Variants of a minibinder against the histidine utilization repressor

The starting design is a 68-residue minibinder that lays its first strand and first helix against the histidine utilization repressor from Alphaproteobacteria. All structures and binding changes described here are computed predictions, not measurements.

Target sequence: MNNINELVIDRSGPLYQQIKDLILRKIGSGEWRAGDRIPTEHALVAELKASRMTINRALRELTQEGILARRQGSGTFVAPSKLESGLLEIRNIAAQIAGRGGVHSAELLRLEEIAVPTALKELMAGQGSRIFHCLMLHFENGVPVELEDRYVNPALVPGFIRQEFRAETPSGFLIRTMPYSHADHRISADIPTAEQKRLLRLKEGEPVLTLERHTWAGDEMITTVRLYHPGSRFAFGGAFTADR

Starting design: MTKYEAIYSEEDGIHSLSVFVNGELVNKKSSKSFQEISDFAFEVGELMVEAQKNGEQGAREFIAYMRQ

Backbone model:
């Protein structure tokens, strides 16, 4: 089944929360995948040496949060990935470009583990002092269309730092590996930074369209991202906007 | 410097997009159809970019459009 008893259980925090975090890590690492059956309550009690009430609470909370799904008489499963459409859709940029007949390419500019930036400390409160940072530039037909500035919670998705993102985008990887409870979206039109101007090849006076998304498993952050698009040539899930 | 934001929310199967200029709500659209709200978000994004190019006059026009 898996190596559930290999983890050192540190008793900082309630035991049921530690068990939830263990399950989330198994899912985020890819050891348990969408649709997989997880160990029974009895097996979890035996392996973790926790009371049945504690195990049951952890499983019930993860089920309420949309991470697990119970099937009466069949057991408990990792929930399937959610699908959304349009501008607010959580899907990979490569699929969007291909869907409109374009050719996607990307340049990975940064992928590292760092100390949680001050700006993200509130989002990461209670979830550790380290975070993965990914900066990627996406092209359609050799023209830059999106700068992806992404942070990922190492506790939930430890395998993220080991990805090369040659064939699969960061968003595609996260959709495939990690169920989520909900996502918050914010759209804004901003004056670009000098770095954004250079990377996205922006014209003078051209704003950026920013999509900011926070993705959650219950009250734990999975990922937060800012997607920057040239204001004159952006294409979210709908019609491509020609230069005006 | 004018700040344009649109914030998506979902509650009990109702999808909403709230549109703000300098922190003030200027429109909110709600629908059971996620696609309808997503299409509106795309329209709002286009209008925000255009408004940002045109300074204070762009902001006035954007607000007027959103409030009709």
């Amino acid at each position: 089944m898996n190596n559930i008893n290999e983890l050192v259980i540190d008793r900082s925090g309630p035991l049921y929360q530690q068990i939830k975090d263990l399950i989330l890590r198994k899912i985020g690492s890819g050891e348990w995948r969408a649709g997989d059956r997880i160990p029974t309550e009895h097996a979890l009690v035996a392996e973790l040496k926790a009371s049945r009430m504690t195990i049951n609470r952890a499983l019930r909370e993860l089920t309420q949060e949309g991470i697990l799904a119970r099937r009466q008489g069949s057991g408990t499963f990792v929930a399937p990935s959610k699908l959304e459409s349009g501008l607010l859709e959580i899907r990979n940029i490569a699929a969007q470009i291909a869907g409109r007949g374009g050719v996607h390419s990307a340049e990975l500019l940064r992928l590292e583990e760092i100390a949680v930036p001050t700006a993200l400390k509130e989002l990461m409160a209670g979830q550790g002092s380290r975070i993965f940072h990914c900066l990627m530039l996406h092209f359609e037909n050799g023209v830059p269309v999106e700068l992806e500035d992404r942070y990922v919670n190492p506790a939930l998705v430890p395998g993220f730092i080991r990805q090369e993102f040659r064939a699969e985008t960061p968003s595609g990887f996260l959709i495939r590996t990690m169920p989520y409870s909900h996502a918050d979206h914010r759209i804004s039109a901003d004056i670009p930074t000098a770095e954004q101007k250079r990377l996205l090849r922006l014209k003078e006076g051209e704003p950026v369209l920013t999509l900011e998304r926070h993705t959650w498993a219950g009250d734990e952050m999975i990922t937060t991202v800012r997607l920057y698009h040239p204001g004159s040539r952006f294409a979210f899930g709908g019609a491509f906007t020609a230069d005006r | 410097m004018t700040k344009y934001e649109a914030i998506y929310s979902e509650e009990d199967g109702i999808h909403s997009l709230s549109v703000f200029v300098n922190g003030e709500l200027v429109n909110k659209k709600s629908s059971k159809s996620f696609q309808e709200i997503s299409d509106f978000a795309f329209e709002v994004g286009e209008l925000m970019v255009e408004a940002q190019k045109n300074g204070e006059q762009g902001a006035r026009e954007f607000i007027a459009y959103m409030r009709q």

Binder Ala6 and Tyr8 pair through backbone hydrogen bonds with target strand residues Ile187 and His185, and binder Glu5 forms a salt bridge with target Arg186. The binder helix runs from the target's Ser85–Leu88 loop, past its Phe234 and Phe236, to its Pro207. Each step edits the parent, meaning the best binder so far.

Step 1. Y4A+A6S changes two strand residues: Tyr4, which grazes target residues Ile187 to Ala189, and Ala6, which pairs with target Ile187. The combination is predicted to impair binding severely, and the parent stays. The variant cannot be placed reliably on the target. Strand pairing may be destabilized, but neither edit can be singled out.

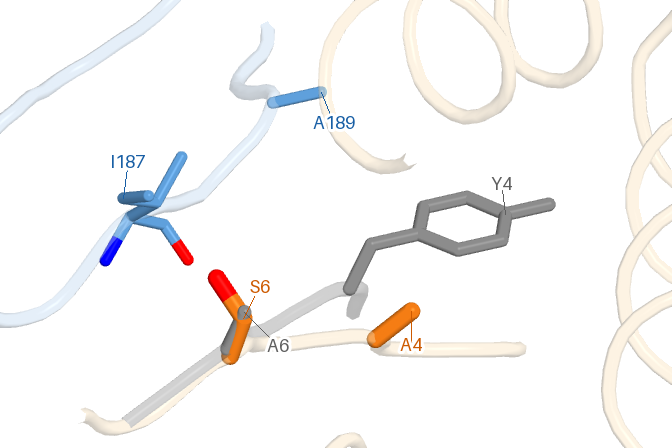
Y4A+A6S laid onto the parent's pose, with old side chains gray, new ones orange, and target Ile187 and Ala189 blue. These views use one predicted model apiece and draw its polar contacts as dashes; the discussion ignores those that don't recur across predictions.

Step 2. F42L+G45D+M48S alters the helix, where Phe42 rests on target Phe234 and Phe236, Gly45 skims target Leu209 and Phe234, and Met48 meets target Ser188. Calculations indicate that the set strongly disfavors complex formation, so it is dropped. No dependable pose emerges. A charge facing hydrophobic residues is one possible cause, and lost packing is another.

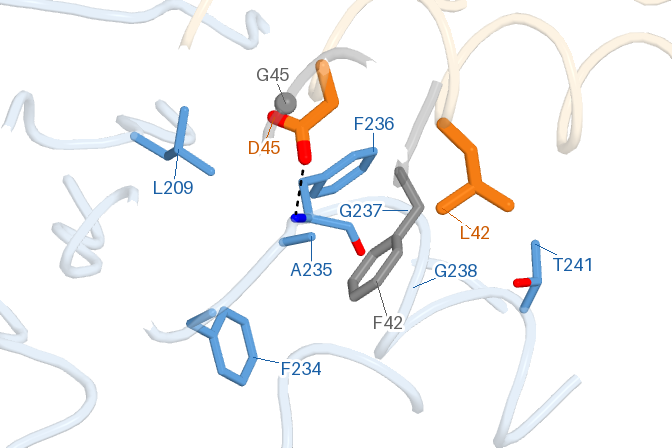
F42L+G45D near target Leu209, Phe234 and Phe236.

Step 3. K53A shortens a helix lysine that lies against target Pro207. Carrying it, the design is probably a stronger binder, and it becomes the parent. Ala53 keeps the contact, which suggests that a methyl group serves this nonpolar ring without the cost of confining a flexible, charged chain.

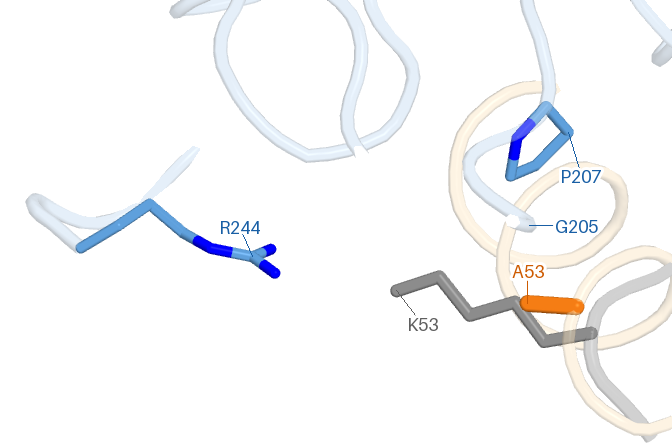
K53A with target Gly205, Pro207 and Arg244.

Step 4. Q52L replaces a helix glutamine that hydrogen bonds to the backbone of target Ala189 and touches target Pro207. Predicted binding strength grows, and the edit is kept. Leu52 lies across target Ala189, Asp190, Ile191 and Pro207, so broader packing apparently outweighs the lost hydrogen bond.

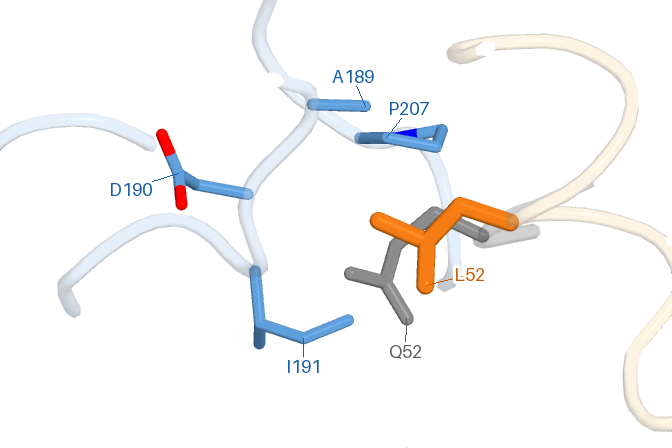
Q52L with target Ala189, Asp190, Ile191 and Pro207.

Step 5. M1S+Q35R+F42E changes terminal Met1 and helical Gln35, neither in steady contact in the parent, along with Phe42, which rests on target Phe234 and Phe236. The set yields a tighter binder in the model and is carried forward. Glu42 hydrogen bonds to the backbone of target Leu87 and packs against that residue and target Phe236, while Ser1 and Arg35 only brush target Ile191 and Ser85, respectively. The new bond to the loop may help, although no edit is isolated.

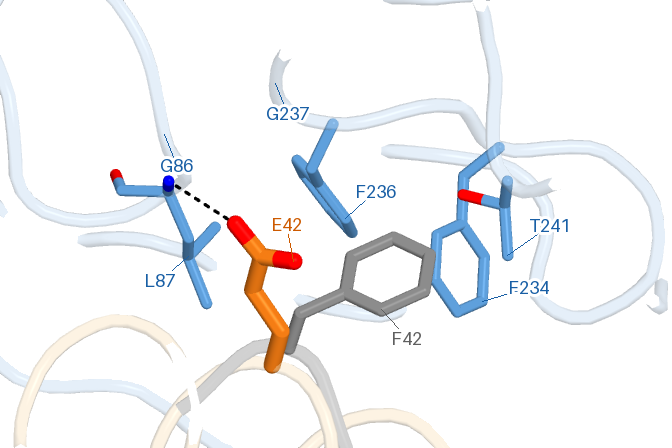
F42E with target Gly86, Leu87, Phe234 and Phe236.

Step 6. A41H enlarges a helix alanine that sits against target Leu88. It is predicted to impair binding and is not kept. His41 reaches target His185 and Ile187, the pose shifts, and binder Phe34 and Glu42 lose contacts with the target loop. The ring seems too large for the original seating.

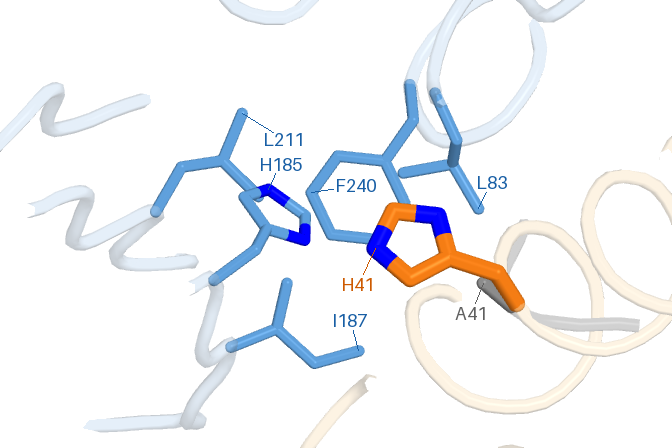
A41H with target His185 and Ile187, the parent laid onto the new pose.

Step 7. S38F+E42H+M48S replaces Ser38, which touches target Leu88, Glu42, which engages target Leu87 and Phe236, and Met48, which covers target Ile187 and Ser188. Computed complex formation is strongly disfavored, leaving the parent in place. Phe38 and His42 both meet target Phe236 in a shifted pose, Ser48 hardly reaches the target, and binder Tyr8 and Ala53 lose their packing. Added bulk near the loop and lost bulk farther along may together unseat the helix.

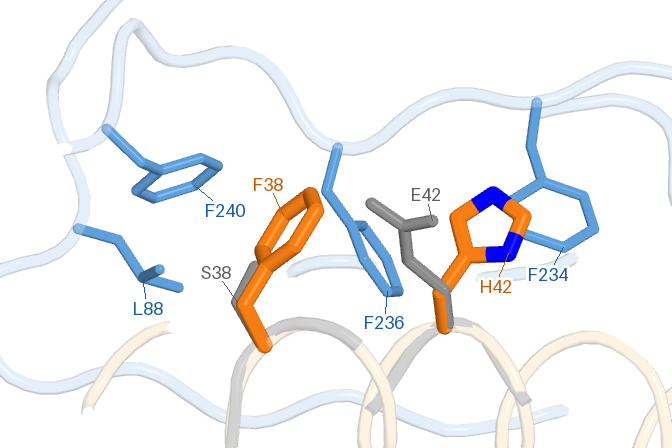
S38F+E42H with target Leu88, Phe234, Phe236 and Phe240, the parent laid onto the new pose.

Step 8. M48V changes only the methionine lying over target Ile187 and Ser188. The variant is probably a far weaker binder than the parent and is set aside. Modelling finds no reliable placement, so contacts offer no explanation. Plausibly, valine lacks the necessary reach, and its β-branch suits a helix poorly.

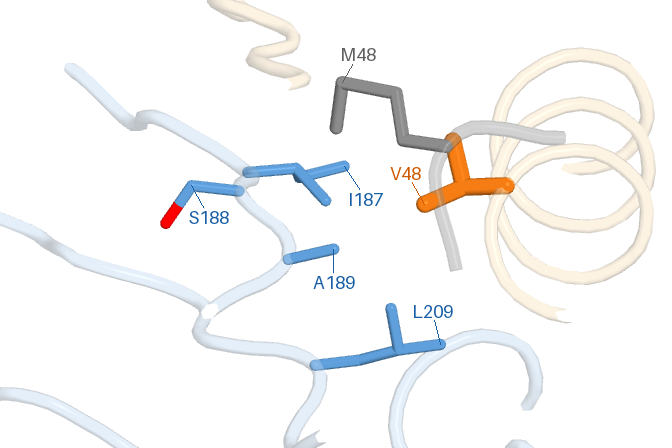
M48V with target Ile187, Ser188, Ala189 and Leu209.

Step 9. L52H exchanges the leucine spanning target Ala189, Asp190, Ile191 and Pro207. Predicted binding strength shrinks sharply, and leucine stays. His52 retains all of these partners except Asp190, but binder Glu42 releases target Leu87 and binder Met48 leaves target Ile187. A rigid, polar ring may fit this patch poorly enough to disturb the rest of the helix.

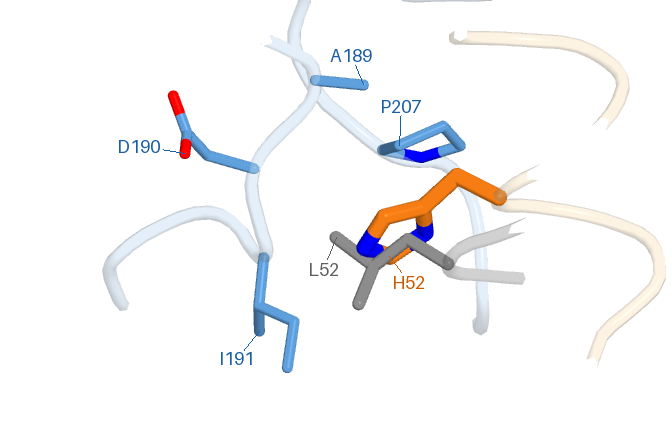
L52H with target Ala189, Asp190, Ile191 and Pro207.

Step 10. E42F+E46V replaces two helix glutamates, Glu42 on target Leu87 and Phe236, and Glu46 on target Phe234. The pair is expected to yield a tighter binder, which becomes the parent. Phe42 again covers both target phenylalanines, Val46 meets target Phe234, and binder Ser38 gains hydrogen bonds to the target's Leu88 backbone and Glu89. Nonpolar side chains likely suit this aromatic patch, though each edit's share is unknown.

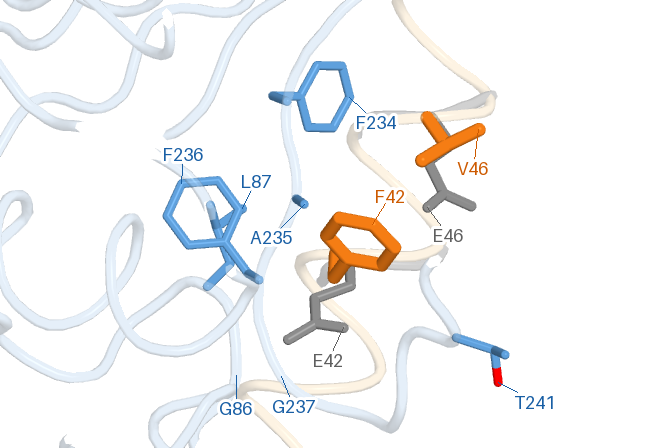
E42F+E46V with target Leu87, Phe234 and Phe236.

Step 11. R35Q+S38D+F42M alters Arg35, which touches target Ser85, Ser38, which hydrogen bonds to target residues Leu87 to Glu89, and Phe42 on the aromatic patch. Predicted binding barely moves, so the parent stays. Gln35 hydrogen bonds to target Ser85, and Met42 contacts target Gly86, Leu87, Phe234 and Phe240. Asp38 bonds to the loop backbone but lies near target Glu89, where repulsion may offset any gain.

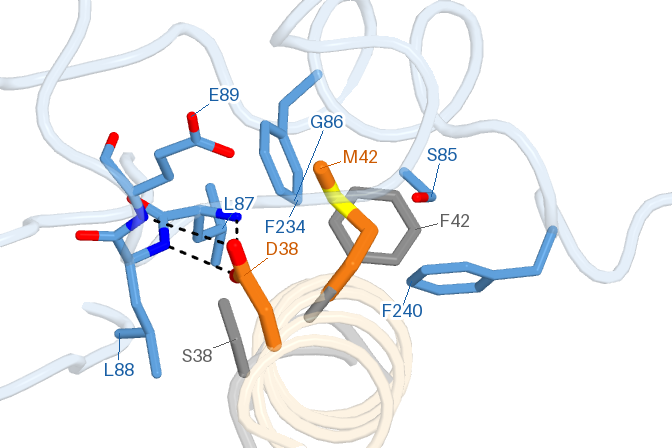
S38D+F42M with the target's Ser85–Glu89 loop, Phe234 and Phe240.

Step 12. E5W+A6S changes Glu5, the salt-bridge partner of target Arg186, and Ala6, which both pairs and packs with target Ile187. Calculations indicate that the edits disfavor complex formation, and they are dropped. Trp5 lies on target Arg186 and Ser188, Ser6 keeps only its backbone pairing, and binder Ser38 loses its loop hydrogen bonds. The missing charge pair and the lost alanine packing could each contribute.

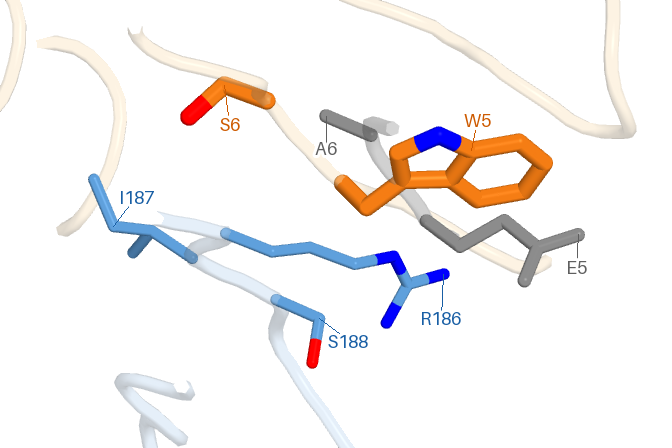
E5W+A6S with target Arg186, Ile187 and Ser188.

Step 13. A6V+V49I enlarges Ala6, beside target Ile187, and helix residue Val49, nestled among target Pro207, Leu209 and Gly231. Carrying both, the design is probably a much weaker binder, and the parent stands. Ile49 keeps the same partners, Val6 pairs with the target strand without packing, and binder Ser38 loses its bonds to the loop backbone. Crowding is possible, but the contacts only partly explain so large a drop.

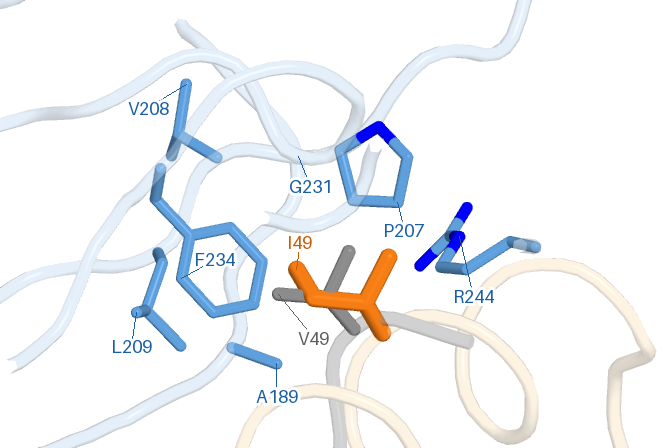
V49I with target Pro207, Leu209 and Gly231.

Step 14. V49W puts tryptophan in place of the valine among target Pro207, Leu209 and Gly231. Modelled binding strength shrinks, and valine is retained. Trp49 adds target Glu206 and Val208 and a hydrogen bond to the target's Pro207 backbone, but gives up target Leu209. A compact fit appears to matter more here than extra contacts.

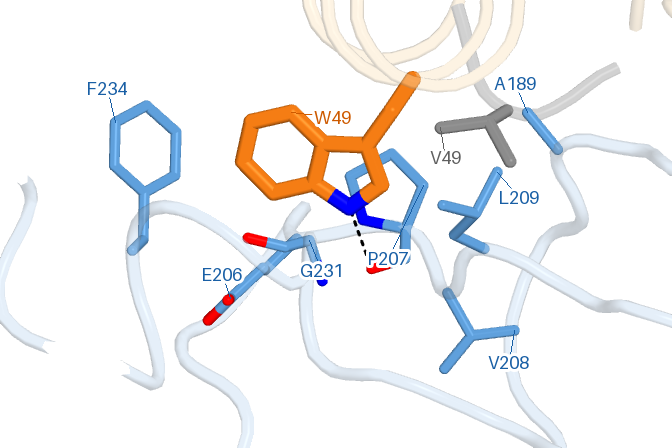
V49W with target Glu206, Pro207, Val208, Leu209 and Gly231.

Step 15. G45F adds a side chain where the helix passes lightly over target Ile187, Leu209 and Phe234. It yields a far looser binder in the prediction and is discarded. Phe45 contacts target Leu87, Leu209 and Phe234, while binder Val46 loses target Phe234 and binder Met48 loses target Ile187. The ring probably acts as a wedge where glycine allows a close approach.

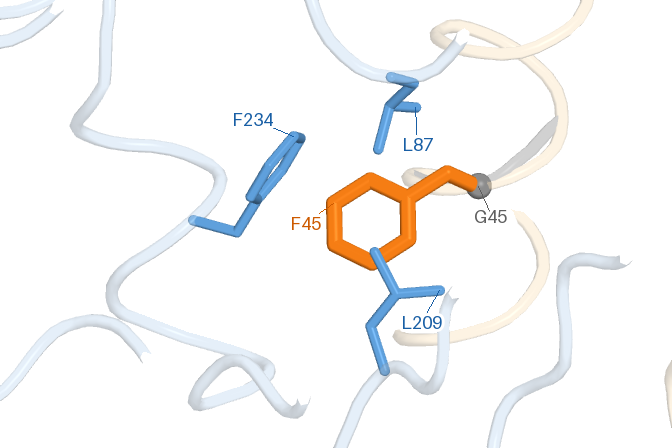
G45F with target Leu87, Leu209 and Phe234, the parent laid onto the new pose.

Step 16. A41V adds branching to the alanine tucked against target Leu87 and Leu88. It is predicted to impair binding, so alanine remains. Val41 touches target Ile187 and Phe236 instead, and binder Ser38 loses its bond to the target's Leu87 backbone. As with histidine, extra volume here seems to disturb the fit against the loop.

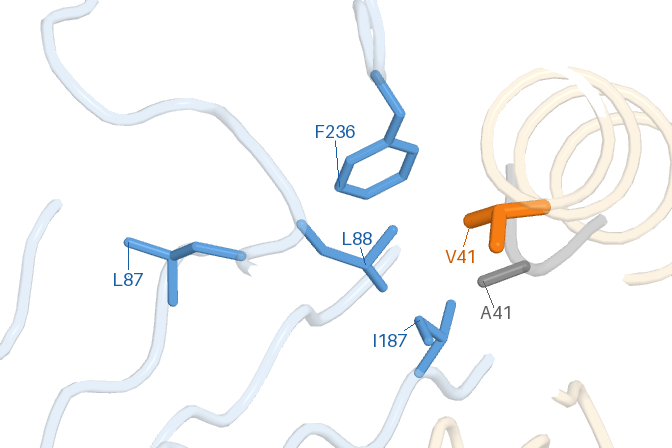
A41V with target Leu87, Leu88, Ile187 and Phe236.

Step 17. S38D+F42I changes Ser38, bonded to the target loop, and Phe42, resting on target Phe234 and Phe236. Calculations indicate that the pair is roughly neutral toward complex formation, and the parent is kept. Asp38 bonds to the target backbone from Leu87 to Glu89 while approaching the latter's negative charge, and Ile42 contacts target Gly86, Leu87 and Phe236. Gains and penalties may again balance.

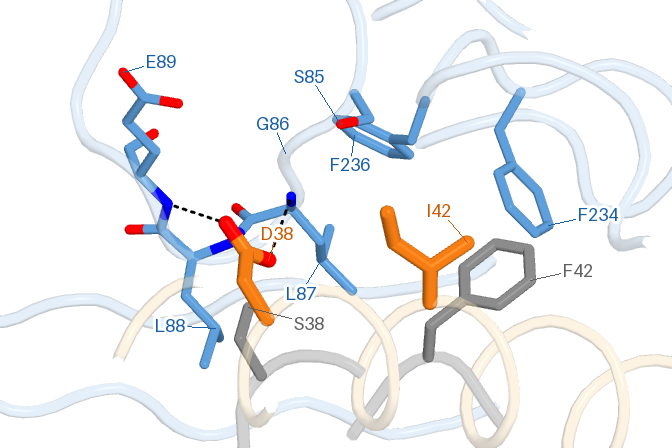
S38D+F42I with the target's Ser85–Glu89 loop, Phe234 and Phe236.

The best design overall is the step 10 variant, which carries M1S+Q35R+E46V+Q52L+K53A and is predicted to bind far better than the start, with a confidently modelled interface.

Final design: STKYEAIYSEEDGIHSLSVFVNGELVNKKSSKSFREISDFAFEVGVLMVEALANGEQGAREFIAYMRQ

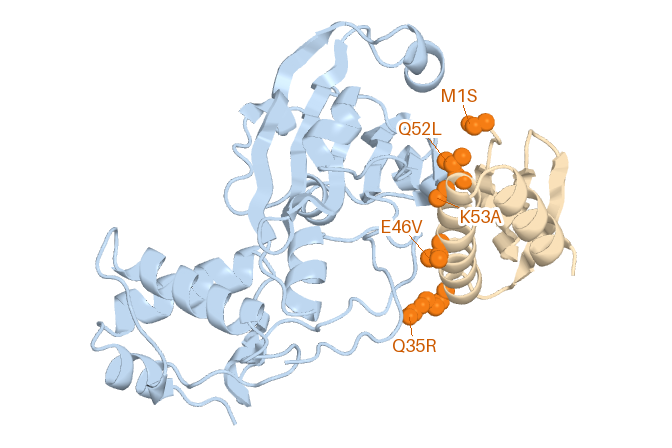
The final complex, with the target pale blue, the binder pale orange, and side chains that differ from the start as orange spheres.

The predictions favor a binder strand that pairs with target residues His185 to Ala189 through Tyr4, Ala6 and Tyr8, with Glu5 opposite target Arg186. Every variant replacing binder Ala6 ranks lower, though always with a second edit present. On the binder helix, they favor minimal side chains at Ala41 and Gly45, a long one at Met48, and nonpolar Val49, Leu52 and Ala53 around target Pro207. Binder Phe42 and Val46 together suit the target's aromatic patch, although position 42 accepts glutamate, methionine or isoleucine in some combinations. Binder position 38 appears to need a small hydrogen-bonding group for the target loop. The main changes to avoid in the binder are added bulk at 41, 45 or 49, a shorter side chain at 48, and a polar ring at 52.